Scientist: The starting design is an 84-residue minibinder against a UBC core domain-containing protein from Actinopteri.

Target: RPILNWYSTIYENRMYSLKVECGPRYPESPPFVRFVTKINLNGVHNSNGVVDTRAVAALAKWQNSYSIRVVLQELRRLMMCKENMKLPQPPEGQVFSN

Starting binder: EEKEFEVLNVDIESDEDIDLDKLVKIARKAKKKVAKKEGVKVDDIPVTQELELKFDDDGDLVPVGIILYFPVKNKLYLVFEYIQ

Predicted starting complex, target first:
């Protein structure tokens, strides 16, 4: 039974730059995560690309056994949500201001 | 004050795909080099990672490039790696 198009979102076929700031207490403390490339995604602030920790459970309830892998898996899941998967996106290659 | 930039080379195995576990090893190795060079504790060096991400053919969000930033004193050390 083929599972086609479950990966069909407006986010595929684009490249994203994600900045992950790991302080001195990482991995005991969660990283601070923001997109560098502009993205329209509920859970990511439109003004600066900061990933809202309330939108990503691993960041909100961080455990020291977690890594960036869990964060990426949850961002992927967020992109596949009904509310996000078809959101119109800004032109590719634009970046958030400093 | 403006920071000085310095590119740090870290050896990685040739033609092997970069996954997140390998990136952790690269970061640890680079952090040790910076700590030795600057005479600071490894545990006092924060790291910022900039990941270039794309969806692969299986629909997973994977890194295809990385830049590591290690701020120490008035310097910012850079390590970068690209995946084919």

How does it sit?

Colleague: All the structures and binding changes here are computed predictions, not laboratory measurements. The binder's second strand runs along a target strand, with binder V47, Q49, L51 and L53 making backbone hydrogen bonds to target C22, V20, L18 and Y16. From the binder's first helix, L20 rests against target R69 and L72, and D21 forms a salt bridge with that arginine. A binder loop brings F55 to target Y11, E12 and M79.

Scientist: What happens with L20→E and L51→T together?

Colleague: Binder L20 meets the target helix at R69 and L72, while binder L51 pairs with target L18. This mutant is far less likely to bind, by the model, and has no reliable placement. Trading leucines for charged and polar side chains probably costs hydrophobic burial, though neither substitution can be blamed alone.

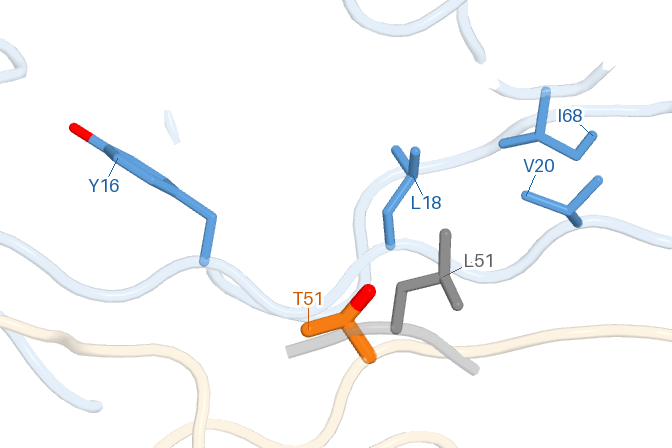
Binder L51→T overlaid on the parent pose near target Y16, L18, V20 and I68, with the old side chain gray, the new one orange and target residues blue. Each close-up shows one of several predicted models, with close polar atoms joined by dashes; some don't hold up in repeat predictions, and the text doesn't count them.

Scientist: And L61→F?

Colleague: Binder L61, in a loop, only grazes target L72, L75 and R76. The substitution is expected to hurt badly. No convincing complex emerges, so contacts cannot explain why; the ring may be hard to accommodate in this particular sequence.

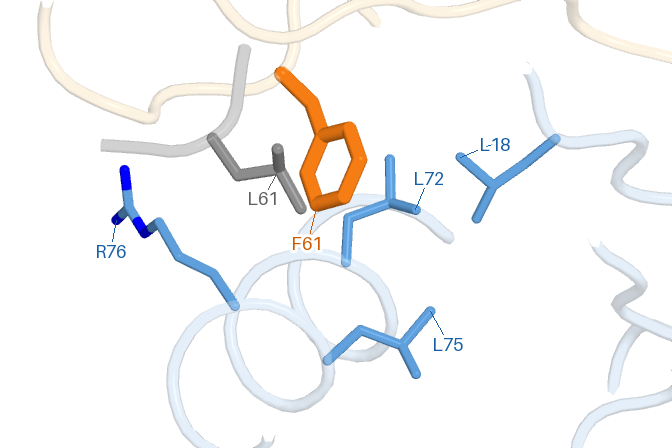
Binder L61→F with target L18, L72, L75 and R76.

Scientist: What about F55→I with V64→W?

Colleague: Binder F55 lies against target Y11, E12 and M79, and V64, on the binder's third strand, against target M15. Predicted binding is about unchanged, so the parent sequence stays. The isoleucine exchanges target M79 for R76, and the tryptophan still meets M15. Elsewhere, binder L51 and L61 gain packing while binder D60 loses its salt bridge to target R76, so gains and losses may cancel.

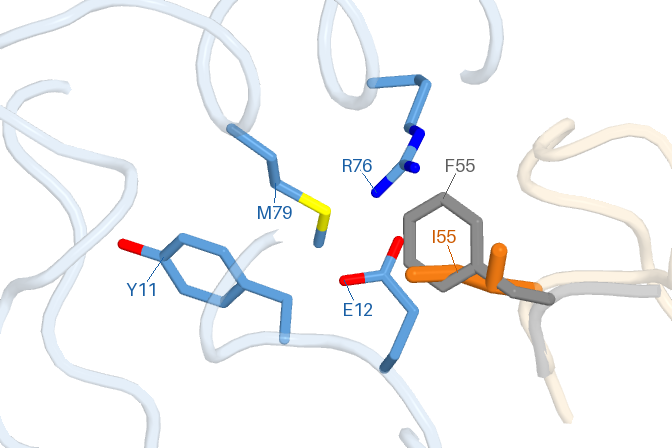
Binder F55→I with target Y11, E12, R76 and M79.

Scientist: How does E50→D fare?

Colleague: E50, on the binder's pairing strand, brushes target S17, L18, K19 and V36. By the model, binding becomes much less likely, with no dependable pose. The charge is unchanged, so aspartate's shorter reach or poorer fit to a strand may be responsible.

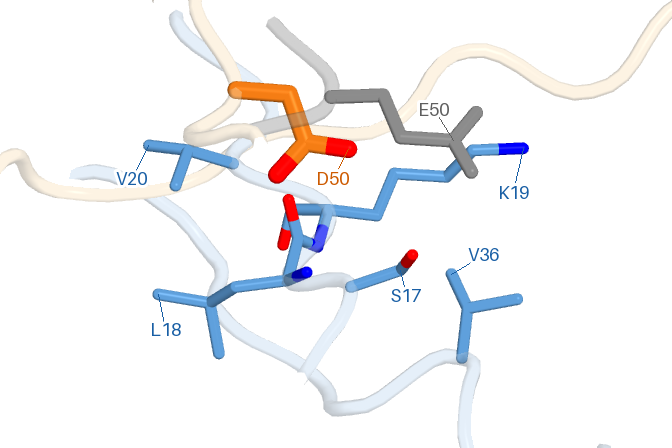
Binder E50→D overlaid on the parent pose, with target S17, L18, K19, V20 and V36.

Scientist: Suppose Q49→S is combined with L61→F.

Colleague: Binder Q49 pairs with target V20, and binder L61 lightly contacts the target helix. The combination is expected to hurt. Binder F61 settles against target L72 and L75, but binder S49 hardly reaches target V20 and loses the backbone bond. That suggests loosened strand pairing, although this mutant fares less badly than L61→F alone.

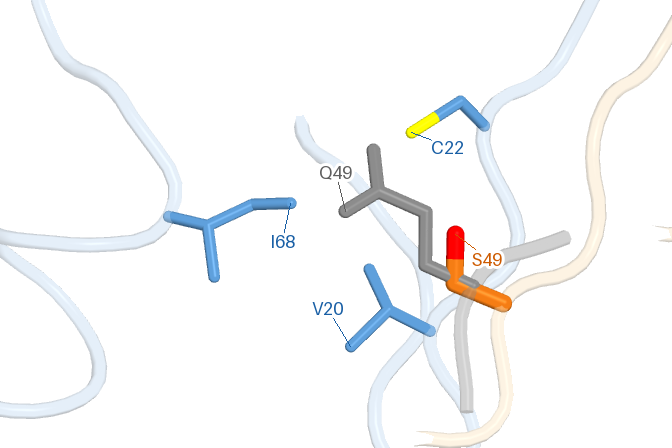
Binder Q49→S with target V20, C22 and I68.

Scientist: What does G59→V do?

Colleague: The backbone of G59, in the binder loop, hydrogen-bonds to target R76. Valine makes binding far less likely, by the model, and leaves the placement uncertain. Glycine can adopt backbone angles that a branched residue cannot, and this loop may need them.

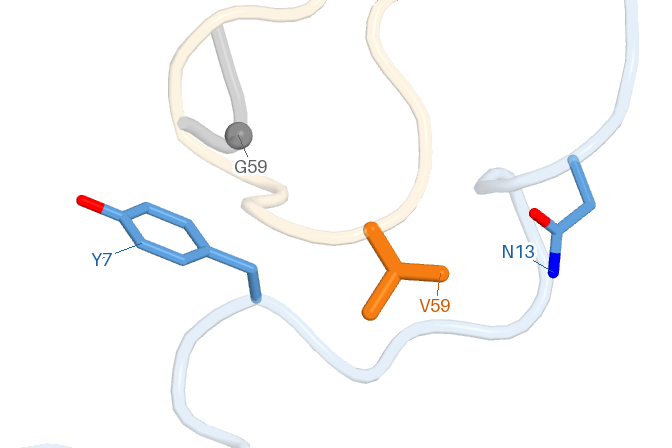
Binder G59→V overlaid on the parent pose, with target Y7 and N13.

Scientist: And E50→L plus P63→Y?

Colleague: Binder E50 skims the target strand around K19, and binder loop residue P63 just reaches target L72. Together they are expected to hurt greatly, and no trustworthy pose results. Losing an acid near lysine or losing proline's rigidity could each matter, but the effects aren't separated.

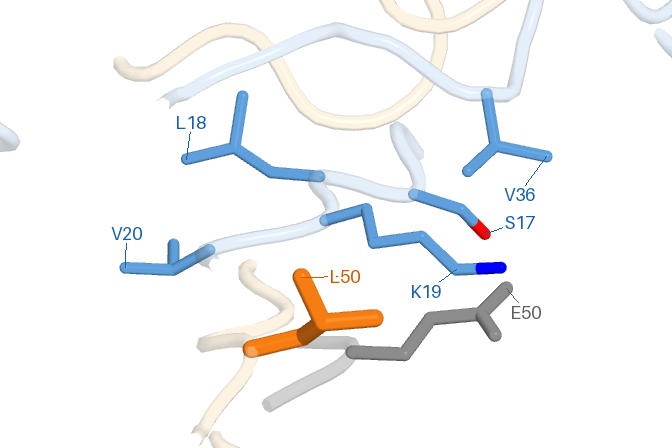
Binder E50→L overlaid on the parent pose, with target S17, L18, K19, V20 and V36.

Scientist: What of T48→K with L53→F?

Colleague: Both are on the binder's pairing strand. T48 touches target K19 and E21, while L53 nestles among target Y16, L18 and L72. The mutant is much less likely to bind, by the model, and finds no clear position. The ring might crowd that site, or the new lysine might repel target K19.

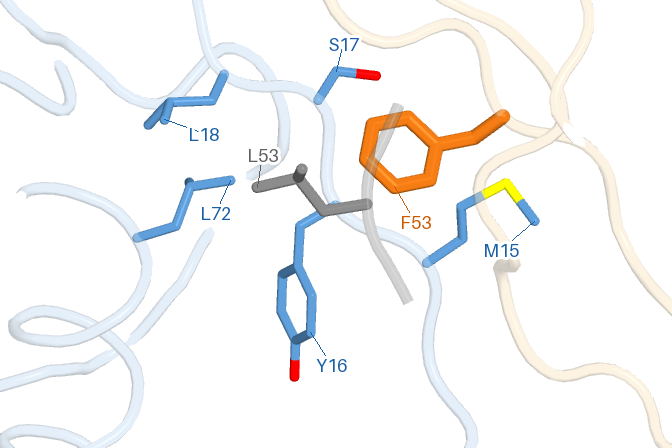
Binder L53→F overlaid on the parent pose, with target M15, Y16, S17, L18 and L72.

Scientist: And L53→H by itself?

Colleague: That replaces the same leucine, whose backbone also bonds to target Y16. It is expected to hurt severely, again without a credible complex. Histidine is polar and flat, so I infer that this hydrophobic patch prefers leucine's aliphatic shape.

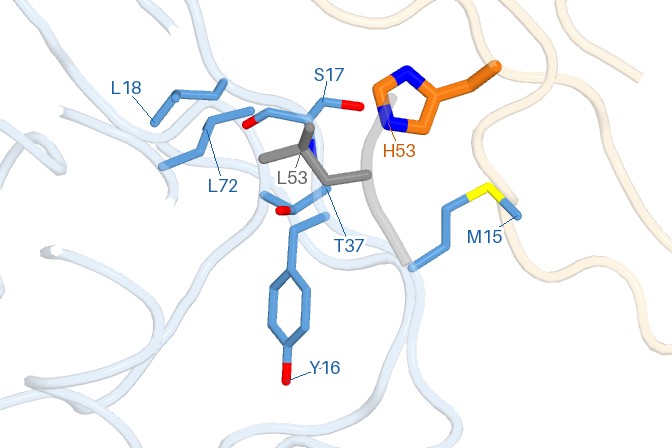
Binder L53→H overlaid on the parent pose, with target M15, Y16, S17, L18, T37 and L72.

Scientist: Suppose E52→K is combined with L61→F.

Colleague: Binder strand residue E52 leans on target M15, and binder L61 grazes target L72, L75 and R76. This mutant is more likely to bind, by the model, and becomes the parent sequence. The lysine retains the M15 contact, and the phenylalanine meets target R69 and L72. Binder D21 gives up its salt bridge, instead touching target S67 and hydrogen-bonding to target Y26 and the I68 backbone.

Since L61→F alone is strongly unfavorable, E52→K makes the difference in its presence, perhaps by tempering the acidic stretch of binder around it. Whether the lysine would help alone is unknown.

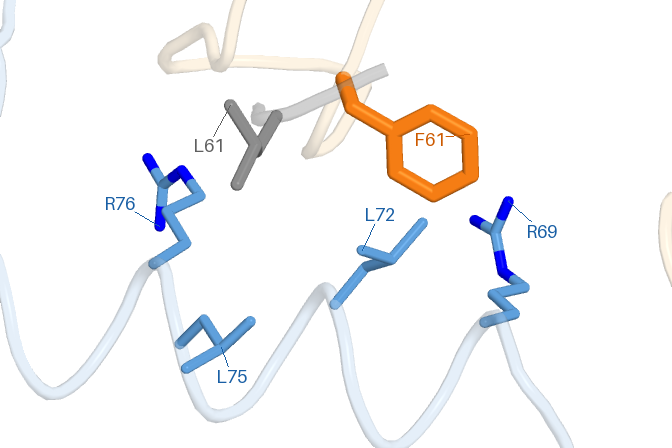
Binder L61→F with target R69, L72, L75 and R76.

Scientist: From that parent sequence, what about L20→W and D57→A?

Colleague: Binder L20 now touches target I68. D57, in the binder loop, contacts target W6 and Y7, and its backbone bonds to target R76. The pair is expected to hurt. The tryptophan lies against target R69 and L72, the alanine only skirts target E12 and N13, and binder D21 loses its new hydrogen bonds. Added bulk may shift the binder helix, though the loop change could also contribute.

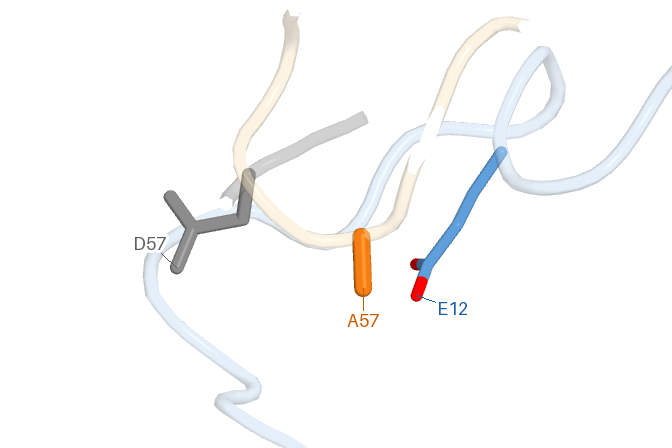
Binder D57→A near target E12, with the parent binder overlaid on the mutant pose.

Scientist: How about R28→I with F55→V?

Colleague: R28, on the binder helix, hydrogen-bonds to the backbones of target G23 and Y26. Binder F55 now contacts target W6, Y16, L72, R76 and M79. By the model, this mutant is less likely to bind. The isoleucine makes no lasting contact, the valine shifts toward target Y11 through R14, and binder D21 returns to target R69. The valine's new backbone bonds apparently don't repay what the two sites lose.

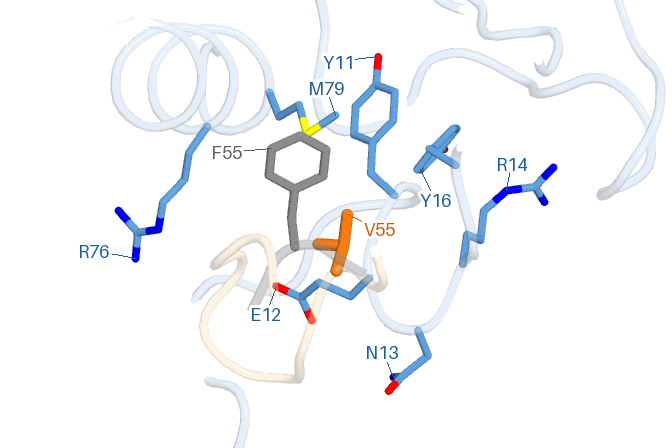
Binder F55→V with target Y11, E12, N13, R14, Y16, R76 and M79.

Scientist: What does L51→F do?

Colleague: Binder L51 pairs through its backbone with target L18. Phenylalanine there is expected to hurt. It keeps that bond and adds contact with target V20 and I68, so the contacts don't explain the result. The larger ring may fit only with strain.

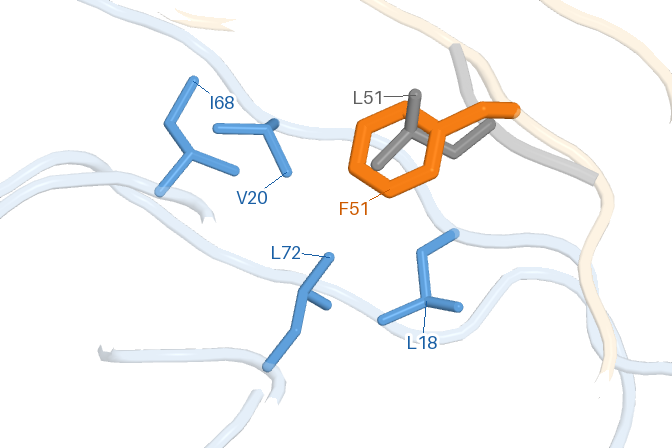
Binder L51→F with target L18, V20, I68 and L72.

Scientist: And D21→A?

Colleague: Binder D21 sits against target S67, bonding to target Y26 and the I68 backbone. With alanine, the design is far less likely to bind, by the model. That position loses steady contact, and binder L20, V24 and R28 lose contacts too. The carboxylate's hydrogen bonds probably position the whole helix, which a methyl group cannot do.

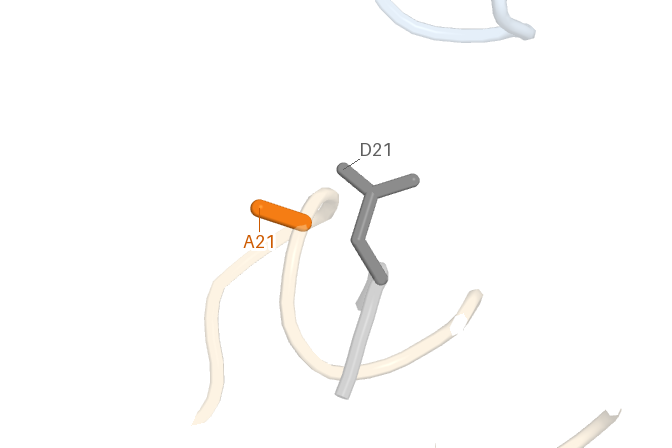
Binder D21→A, with the parent binder overlaid on the mutant pose and no target residue near enough to draw.

Scientist: What happens with Q49→L?

Colleague: Binder Q49 makes a backbone bond with target V20. The substitution is expected to help, and it joins the parent sequence. Leucine preserves the bond and reaches target I68, against which binder D21 now also rests. A nonpolar side chain likely suits the hydrophobic surface between the target's strand and helix better than an amide does.

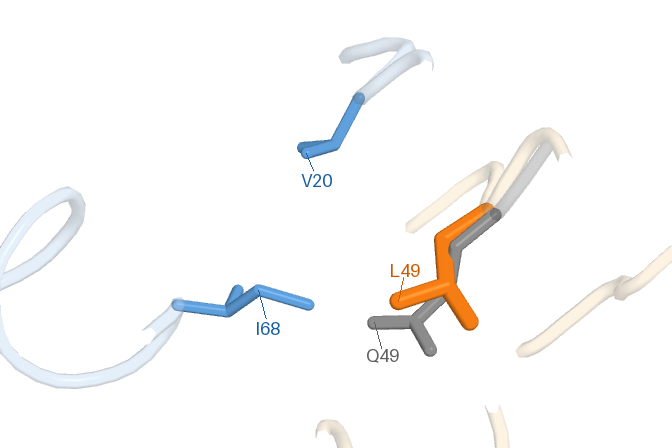
Binder Q49→L with target V20 and I68.

Scientist: What about N9→E with L68→N?

Colleague: Neither binder residue has lasting target contact; N9 is in a loop and L68 on the third strand. Binding is much less likely, by the model. The replacements don't engage the target either, yet binder T48 and K52 lose their contacts with target E21 and M15. An indirect effect on the binder's fold is plausible.

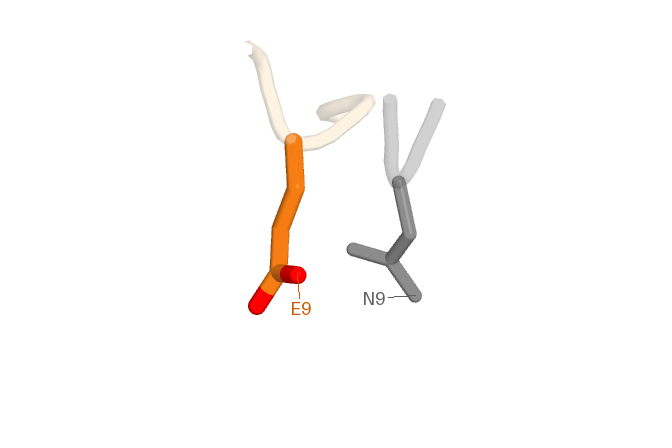
Binder N9→E, with no target residue near enough to draw.

Scientist: And L49→D together with D56→S?

Colleague: Binder L49 pairs with target V20 and touches target I68, while binder loop residue D56 has no steady partner. These substitutions are expected to hurt heavily, and the complex has no reliable arrangement. A charge on that hydrophobic surface is the likelier cause, although it isn't isolated.

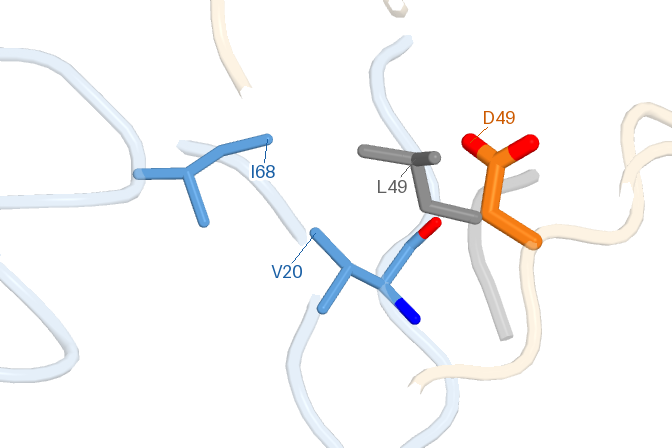
Binder L49→D with target V20 and I68.

Scientist: What does N9→E do alone?

Colleague: Binder N9 makes no consistent target contact. The mutant is less likely to bind, by the model. Glutamate finds no partner either, while binder D21 loses packing against target Y26 and binder L53 against target L72; the route is unclear. The drop is smaller than with L68→N included, suggesting that substitution adds harm.

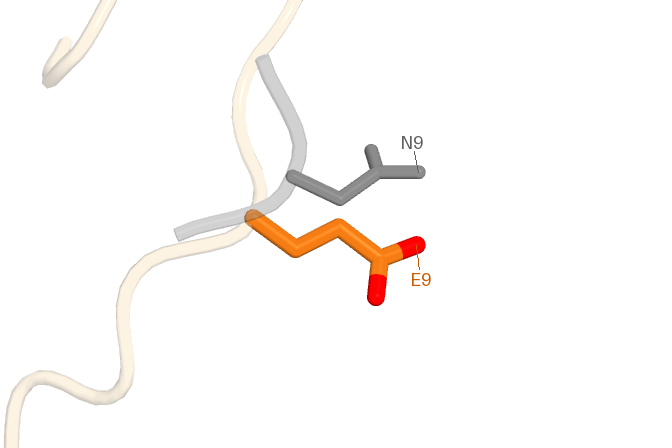
Binder N9→E as a single substitution, with no target residue in drawing range.

Scientist: Which design comes out best overall?

Colleague: The one carrying Q49→L, E52→K and L61→F. By the model, it is far more likely to bind than the starting design, and its interface is predicted with confidence.

Final binder: EEKEFEVLNVDIESDEDIDLDKLVKIARKAKKKVAKKEGVKVDDIPVTLELKLKFDDDGDFVPVGIILYFPVKNKLYLVFEYIQ

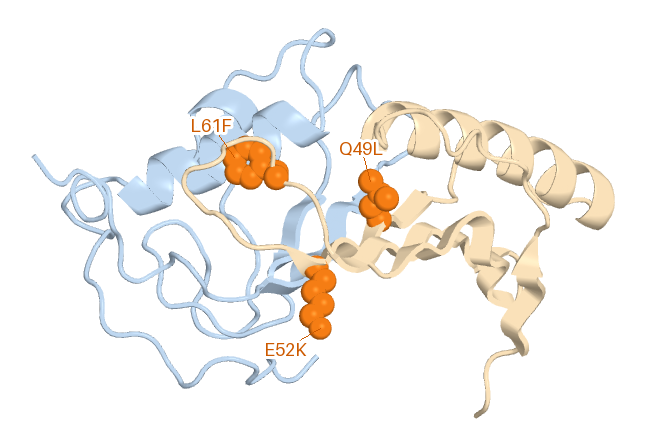
The final complex, with the target pale blue, the binder pale orange and side chains that differ from the start as orange spheres.

Scientist: So what does this target want from a binder?

Colleague: The predictions favor a strand whose positions 47, 49, 51 and 53 pair with target C22, V20, L18 and Y16. Leucines at binder 49, 51 and 53 cover the hydrophobic surface formed by target I68, L72 and L18, and glutamate at binder 50 lies against target K19.

On the binder helix, they favor D21 for hydrogen bonds to target Y26 and I68, and probably R28 for bonds to the backbone of the target loop. In the binder loop, they favor glycine at 59, with F55 and F61 against target R76, although F61 is favorable only alongside binder K52, which rests on target M15.

They argue against a ring at binder 51, histidine at 53, aspartate at 50, alanine at 21 and valine at 59. Less certainly, because the substitutions come in pairs, they disfavor acids at binder 20 and 49 and phenylalanine at 53. Even binder N9 and L68, which lack steady target contact, appear better left in place.